Q: What is the target, and where is its site?

A: It is a DUF2267 domain-containing protein from Hyphomicrobiales, possibly just one domain of it. The site is mostly helical and largely hydrophobic, with some loop and polar residues.

Q: Here is the target sequence: MNEIISRIAAAAGISEETALEAVTIILNFLKKDGPQEEVDKVIAAMPGAENLVSAEERGGGMLGNMLGGAMGAMGALNKLTSAGLDMGEIQTVTRELVKVAREHAGDEIVDKVIDGIPGLGQIV

And the starting design, an 89-residue minibinder: SDEEERKALAKEIIRRIRRIFKKVKSKELKAYAEQAVEVVEKAAEKNLKGAKKALRVVKSFEKSKKARKSPSALAFFLIRLKIALSQKN

In silico complex, binder last:
Amino acid sequence: MNEIISRIAAAAGISEETALEAVTIILNFLKKDGPQEEVDKVIAAMPGAENLVSAEERGGGMLGNMLGGAMGAMGALNKLTSAGLDMGEIQTVTRELVKVAREHAGDEIVDKVIDGIPGLGQIV
Amino acid sequence: SDEEERKALAKEIIRRIRRIFKKVKSKELKAYAEQAVEVVEKAAEKNLKGAKKALRVVKSFEKSKKARKSPSALAFFLIRLKIALSQKN
Repeated sequence: MNEIISRIAAAAGISEETALEAVTIILNFLKKDGPQEEVDKVIAAMPGAENLVSAEERGGGMLGNMLGGAMGAMGALNKLTSAGLDMGEIQTVTRELVKVAREHAGDEIVDKVIDGIPGLGQIV
Repeated sequence: SDEEERKALAKEIIRRIRRIFKKVKSKELKAYAEQAVEVVEKAAEKNLKGAKKALRVVKSFEKSKKARKSPSALAFFLIRLKIALSQKN
């Protein structure tokens, strides 16, 4: 996971601390709103990624679950901007994380994750 | 002039955003759409390239009837629009 975070931080021009926070937010969004089996496979394939998703989103907000993926995406965006990322940095972190995920879990599983969240493909 | 072109692009982008969200029932999504309108207005004052890219994003999104009915796709459309308006290309 340290190597993955360093790579993403370098790609986006942000600190490793900010990159770790951003990746944590994105993985928890995927865990909550993505296709469960495929997301779990991606997380299992990336060393240390499991530790990031267990900390914040296990309980999930009851209201968030009722509102579905649209509010999850906007909530994740709000968390990312609150963490200090601008829109360009958010796009770069997301694209680089997808690239890392493809390298570790393979294109088929990652494609299923992206396809399982209507609209995610617009930003990757 | 560049100022006139930027203003025309902004008006066209805003008109299309509001049309896309006209029948959307979610108050939260409509509020996010209006936040995107404010971003378009501000970007049009200084970023012709961003405004041109944003219009292409809007036109591309309008082509999909499925995406326009999907709350998730609508949310990601707004995110992509904000990215386009913030980029220097």

How do they meet?

A: The binder's helix 5 lies along the site, with support from helices 2 and 3. All structures and binding effects here are computed, not measured.

Q: What does the binder swap F76T do?

A: It brings a large predicted loss. In helix 5, F76 nestles among target F29, A73, I117, G119, L120 and I123, whereas the mutant has no reliable docking. Small, polar threonine probably cannot fill that hydrophobic pocket.

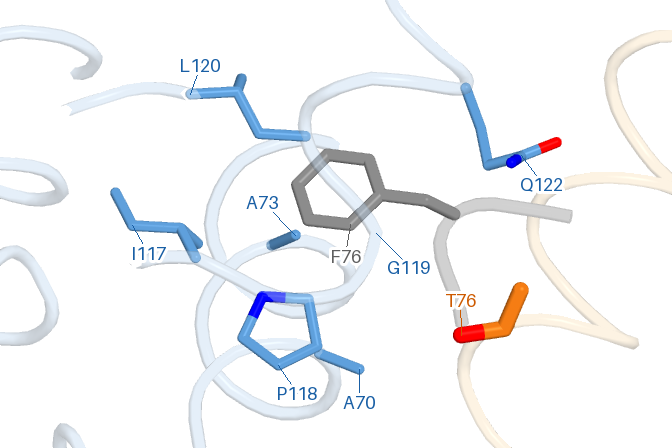
F76T near target I117, G119 and L120, with the old side chain gray, the new one orange and target residues blue. In every panel, a dashed line is a polar contact in that particular model; a bond that most other predictions lack is treated as absent in the text.

Q: What about E28M, F61Y, F77R and R80V together?

A: They are expected to reduce affinity sharply. Binder E28 in helix 2 rests on target M71, while F61 in helix 3 and R80 in helix 5 meet target Q122, which F77 only grazes. The mutant's placement is uncertain, and no single swap can be blamed.

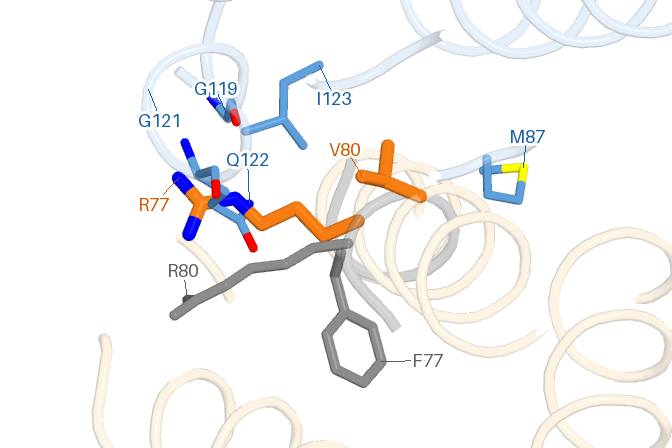
R80V and F77R, overlaid on the earlier pose, near target Q122 and I123.

Q: And Y32L with F61Y?

A: This pair underperforms in silico. From helix 2, binder Y32 covers target M71 and M74 and hydrogen-bonds to N78. Leucine, shorter and without a hydroxyl, keeps only M74. Binder Y61 also nearly loses target Q122, so either swap could be responsible.

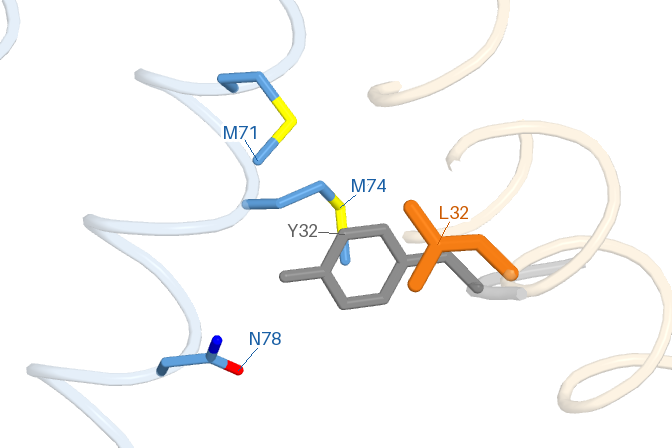
Y32L beside target M71, M74 and N78.

Q: How does S72T fare?

A: It yields a predicted gain and becomes the baseline. Early in helix 5, serine hydrogen-bonds to the backbone of target P118. Threonine bonds to the backbone of target A70 instead and touches both G69 and P118, its extra methyl perhaps improving the fit.

Nearby, binder P71 gains contact with target L67, and binder A73 with P118. The hydrogen bond to target Q122 passes from binder A73's backbone to R80.

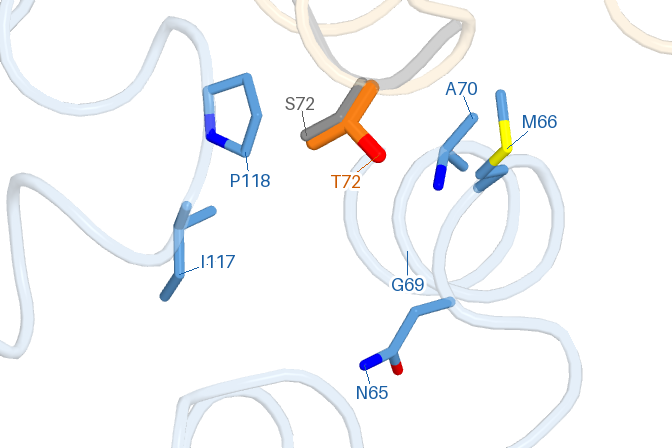
S72T among target G69, A70 and P118.

Q: What comes of K25P and E38R?

A: They are expected to enhance affinity, and both join the baseline. Neither binder position touches the target steadily, before or after, so contacts do not explain it. Proline might stiffen the loop at 25, or arginine alter charge interactions along helix 2.

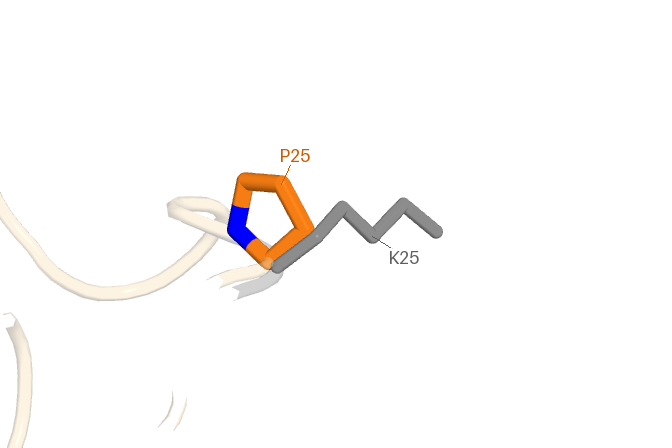
K25P, with no target residue close enough to draw.

Q: How about S70F, P71R, F76I and K82E?

A: The predicted loss is large, with no dependable bound arrangement. In the baseline, binder loop residue S70 brushes target M66 and P118, P71 meets L67, and K82 in helix 5 lies against M87. Isoleucine may fit F76's pocket poorly, but the other swaps, including a charge reversal, could also contribute.

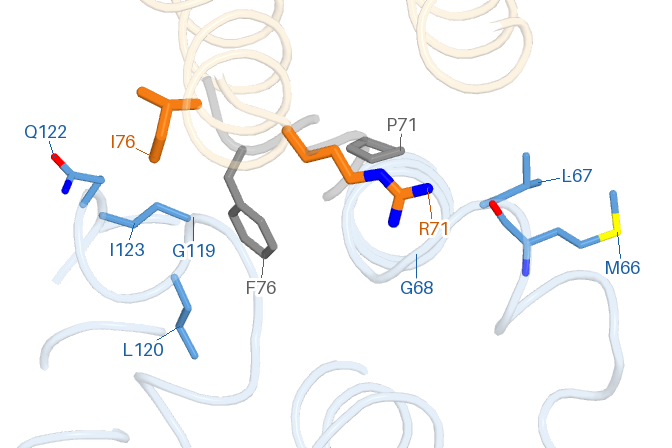
F76I and P71R near target L67, L120 and I123.

Q: And P71N, F76M, I79L and R80H?

A: This mutant underperforms badly in silico and cannot be placed with confidence. Binder I79 in helix 5 normally contacts target A73, M74 and L77. Methionine and leucine remain hydrophobic, so shape may matter, although the swaps also disturb the residues facing target L67 and Q122.

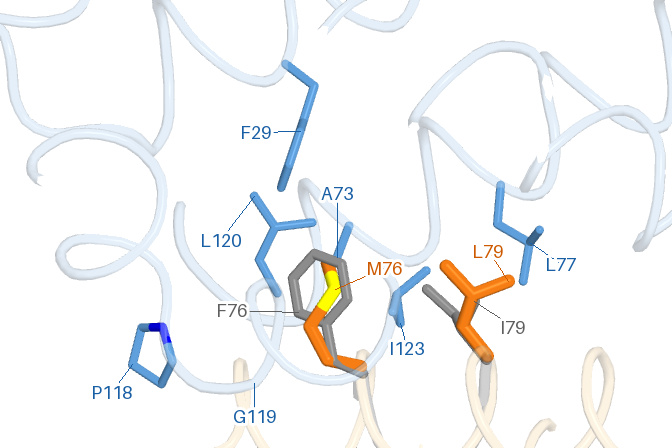
F76M and I79L near target F29, L77 and L120.

Q: What happens with R80E and K82M?

A: Affinity is expected to fall steeply. Binder E80 loses arginine's contacts with target Q122 and I123, while M82 reaches M74 and L77 as well as M87. The binder shifts: helix 2 gains contacts with target G75, N78 and M87, but binder T72 and A73 leave target P118. The new packing apparently cannot compensate.

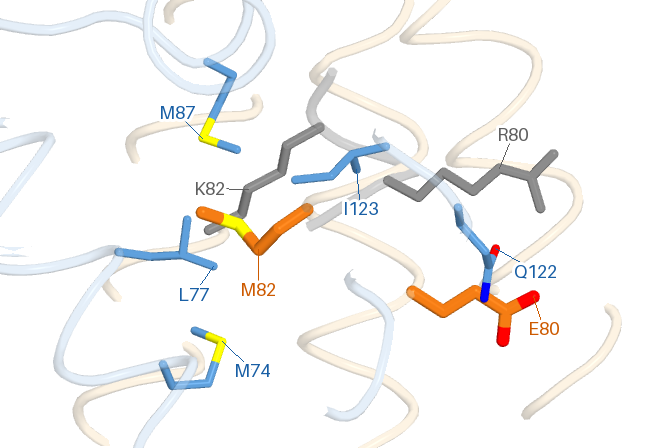
K82M and R80E near target M74, M87 and Q122.

Q: What of P71L with R80V?

A: A large loss is predicted, and the docking is unresolved. Valine cannot supply binder R80's hydrogen bond to target Q122, and leucine replaces the rigid proline facing target L67. Their effects cannot be separated.

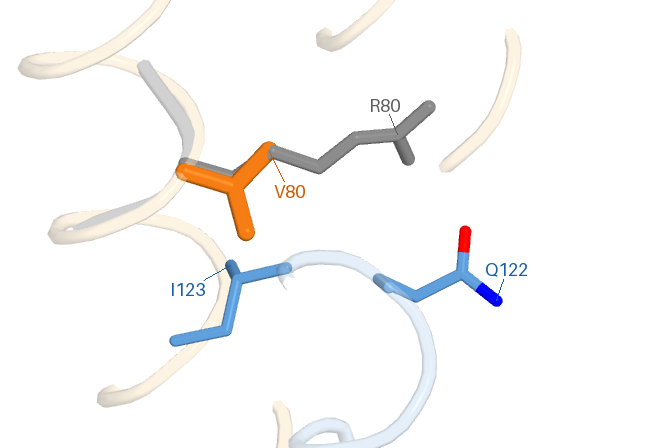
R80V, overlaid on the earlier pose, beside target Q122 and I123.

Q: And R80E alone?

A: It underperforms by a wide margin in silico. Glutamate still touches target Q122 and I123, but the hydrogen bond to Q122 disappears. That suggests this baseline depends on arginine's long, hydrogen-donating side chain, or on its charge.

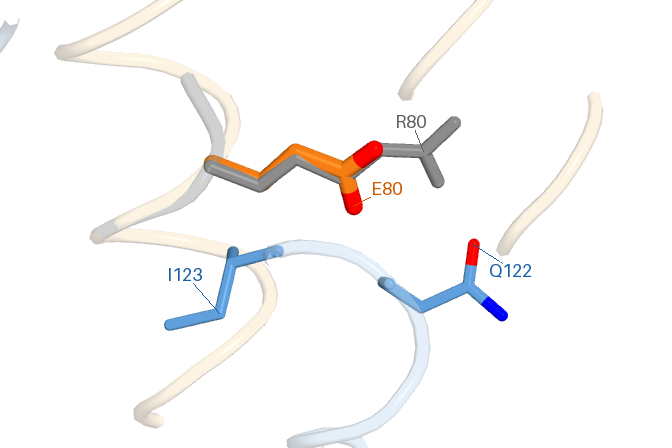
R80E beside target Q122 and I123.

Q: How do E28K and I83V do?

A: They give a heavy predicted loss, with no trustworthy placement. Lysine reverses the charge facing target M71. Valine trims binder I83, which reaches from helix 5 to target M87, Q91 and I123. Either could matter.

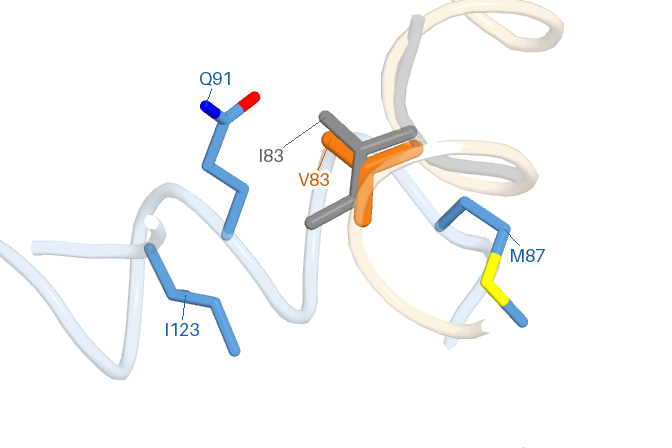
I83V near target M87, Q91 and I123.

Q: What does R80M do?

A: It is expected to reduce affinity greatly. Methionine contacts target G119, L120 and I123 but leaves Q122. The binder moves, its L29 reaching target M74 and its R56 hydrogen-bonding to Q122, while its T72 and A73 lose target P118. A bond to Q122 seems insufficient when that loop contact goes.

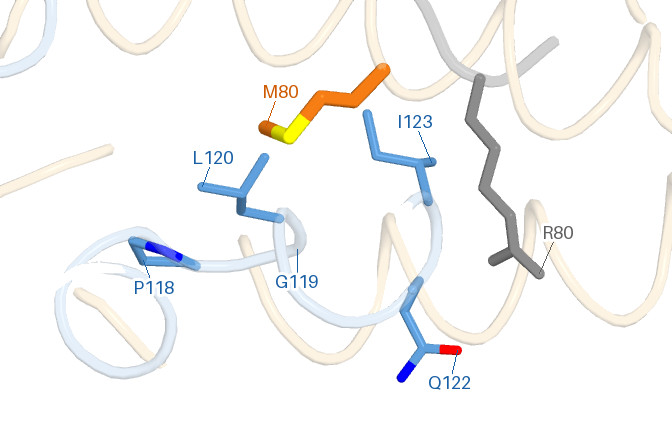
R80M near target G119, L120, Q122 and I123.

Q: And A75Y, I79A, R80A and I83T?

A: The mutant severely underperforms in silico, and its position is unclear. Binder A75 in helix 5 sits against target A70 and M74, where tyrosine may be too bulky. The other swaps shrink three contacting side chains on that helix, probably leaving gaps.

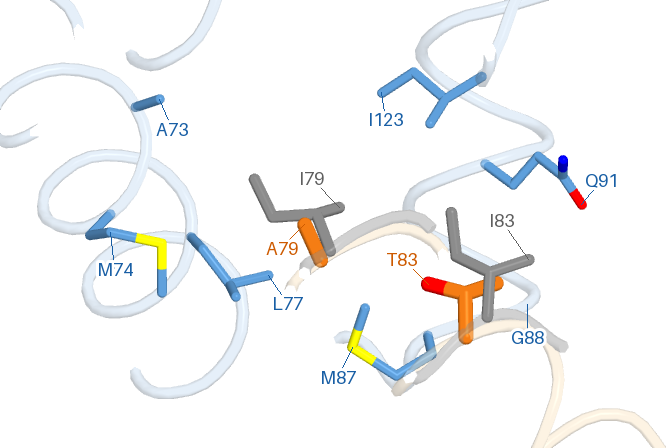
I79A and I83T, overlaid on the earlier pose, near target L77, M87 and I123.

Q: What about E28A, S60R, R80E and L81V?

A: Together they produce a predicted gain, and all four enter the baseline. Binder position 60 in helix 3 has no steady contact as serine, but as arginine it lies against target Q122 and hydrogen-bonds to it. Binder E80 keeps only target I123, A28 still meets M71, and position 81 stays off the interface.

Since R80E alone is a predicted loss, R60 plausibly compensates by taking over Q122, though no mutant isolates it.

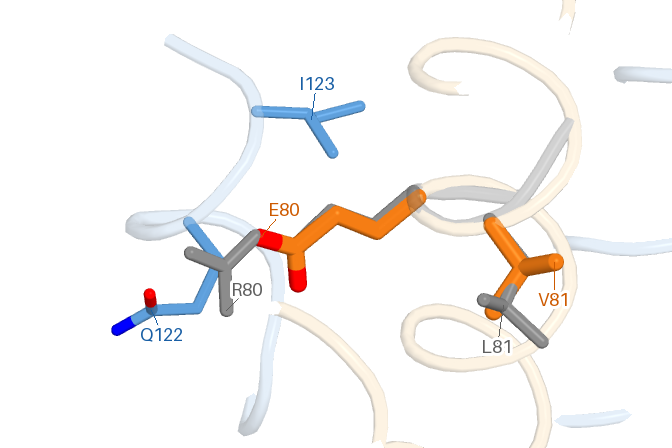
R80E and L81V near target Q122 and I123.

Q: And K82M on this baseline?

A: The result is a large predicted loss. Methionine touches target M87 just as lysine does, while binder I79 loses target A73. So small a contact change hardly explains it; lysine's charge may matter.

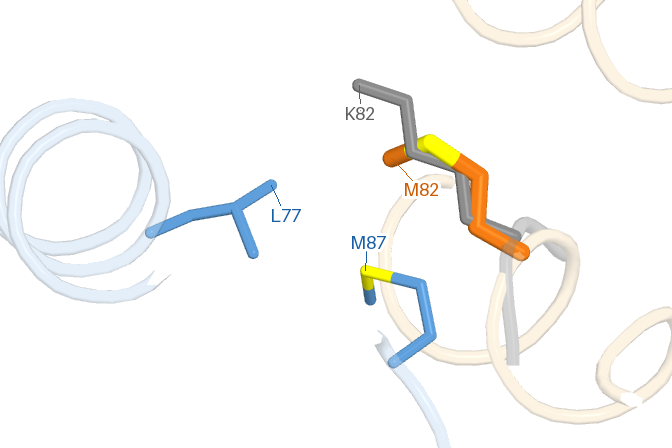
K82M beside target L77 and M87.

Q: How do L29I, S70Y, T72G and E80L fare?

A: They are expected to reduce affinity drastically, and no credible docking emerges. Glycine removes the binder side chain that hydrogen-bonds to the backbone of target G69 and A70. The other swaps alter residues facing target A70 and M71, P118, and I123, so the cause is unresolved.

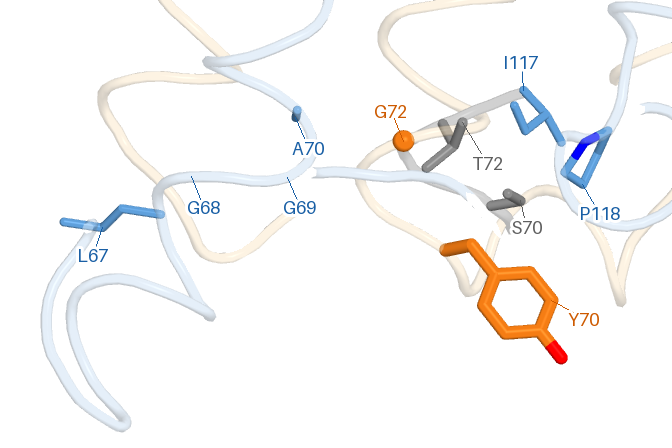
T72G and S70Y near target G69, A70 and P118.

Q: Which design is best overall?

A: The one carrying K25P, E28A, E38R, S60R, S72T, R80E and L81V. It far outperforms the start in silico, with a confidently predicted interface.

Its sequence is: SDEEERKALAKEIIRRIRRIFKKVPSKALKAYAEQAVRVVEKAAEKNLKGAKKALRVVKRFEKSKKARKSPTALAFFLIEVKIALSQKN

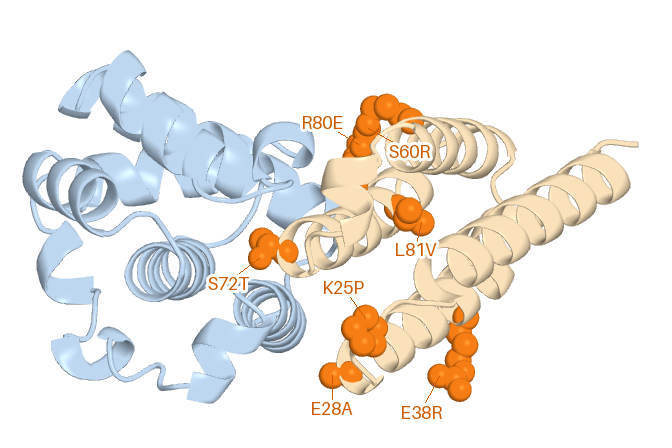
The final complex, with the target pale blue, the binder pale orange and changed side chains as orange spheres.

Q: What does this target want from a binder?

A: The predictions favor a hydrophobic face on helix 5, centered on F76's aromatic ring and flanked by small A75 and branched I79 and I83. Binder L29 and Y32 cover the target's M71 region, though only combined swaps probe these supporting positions.

They also favor threonine at binder 72, bonding to the target backbone, with binder A73 held against target P118. An arginine should reach target Q122, from binder position 60 or 80, and lysine is preferred to methionine at 82.

The changes to avoid are a small polar residue at 76, removing the arginine at Q122 without a replacement, and added hydrophobic contacts that come at the cost of the P118 loop.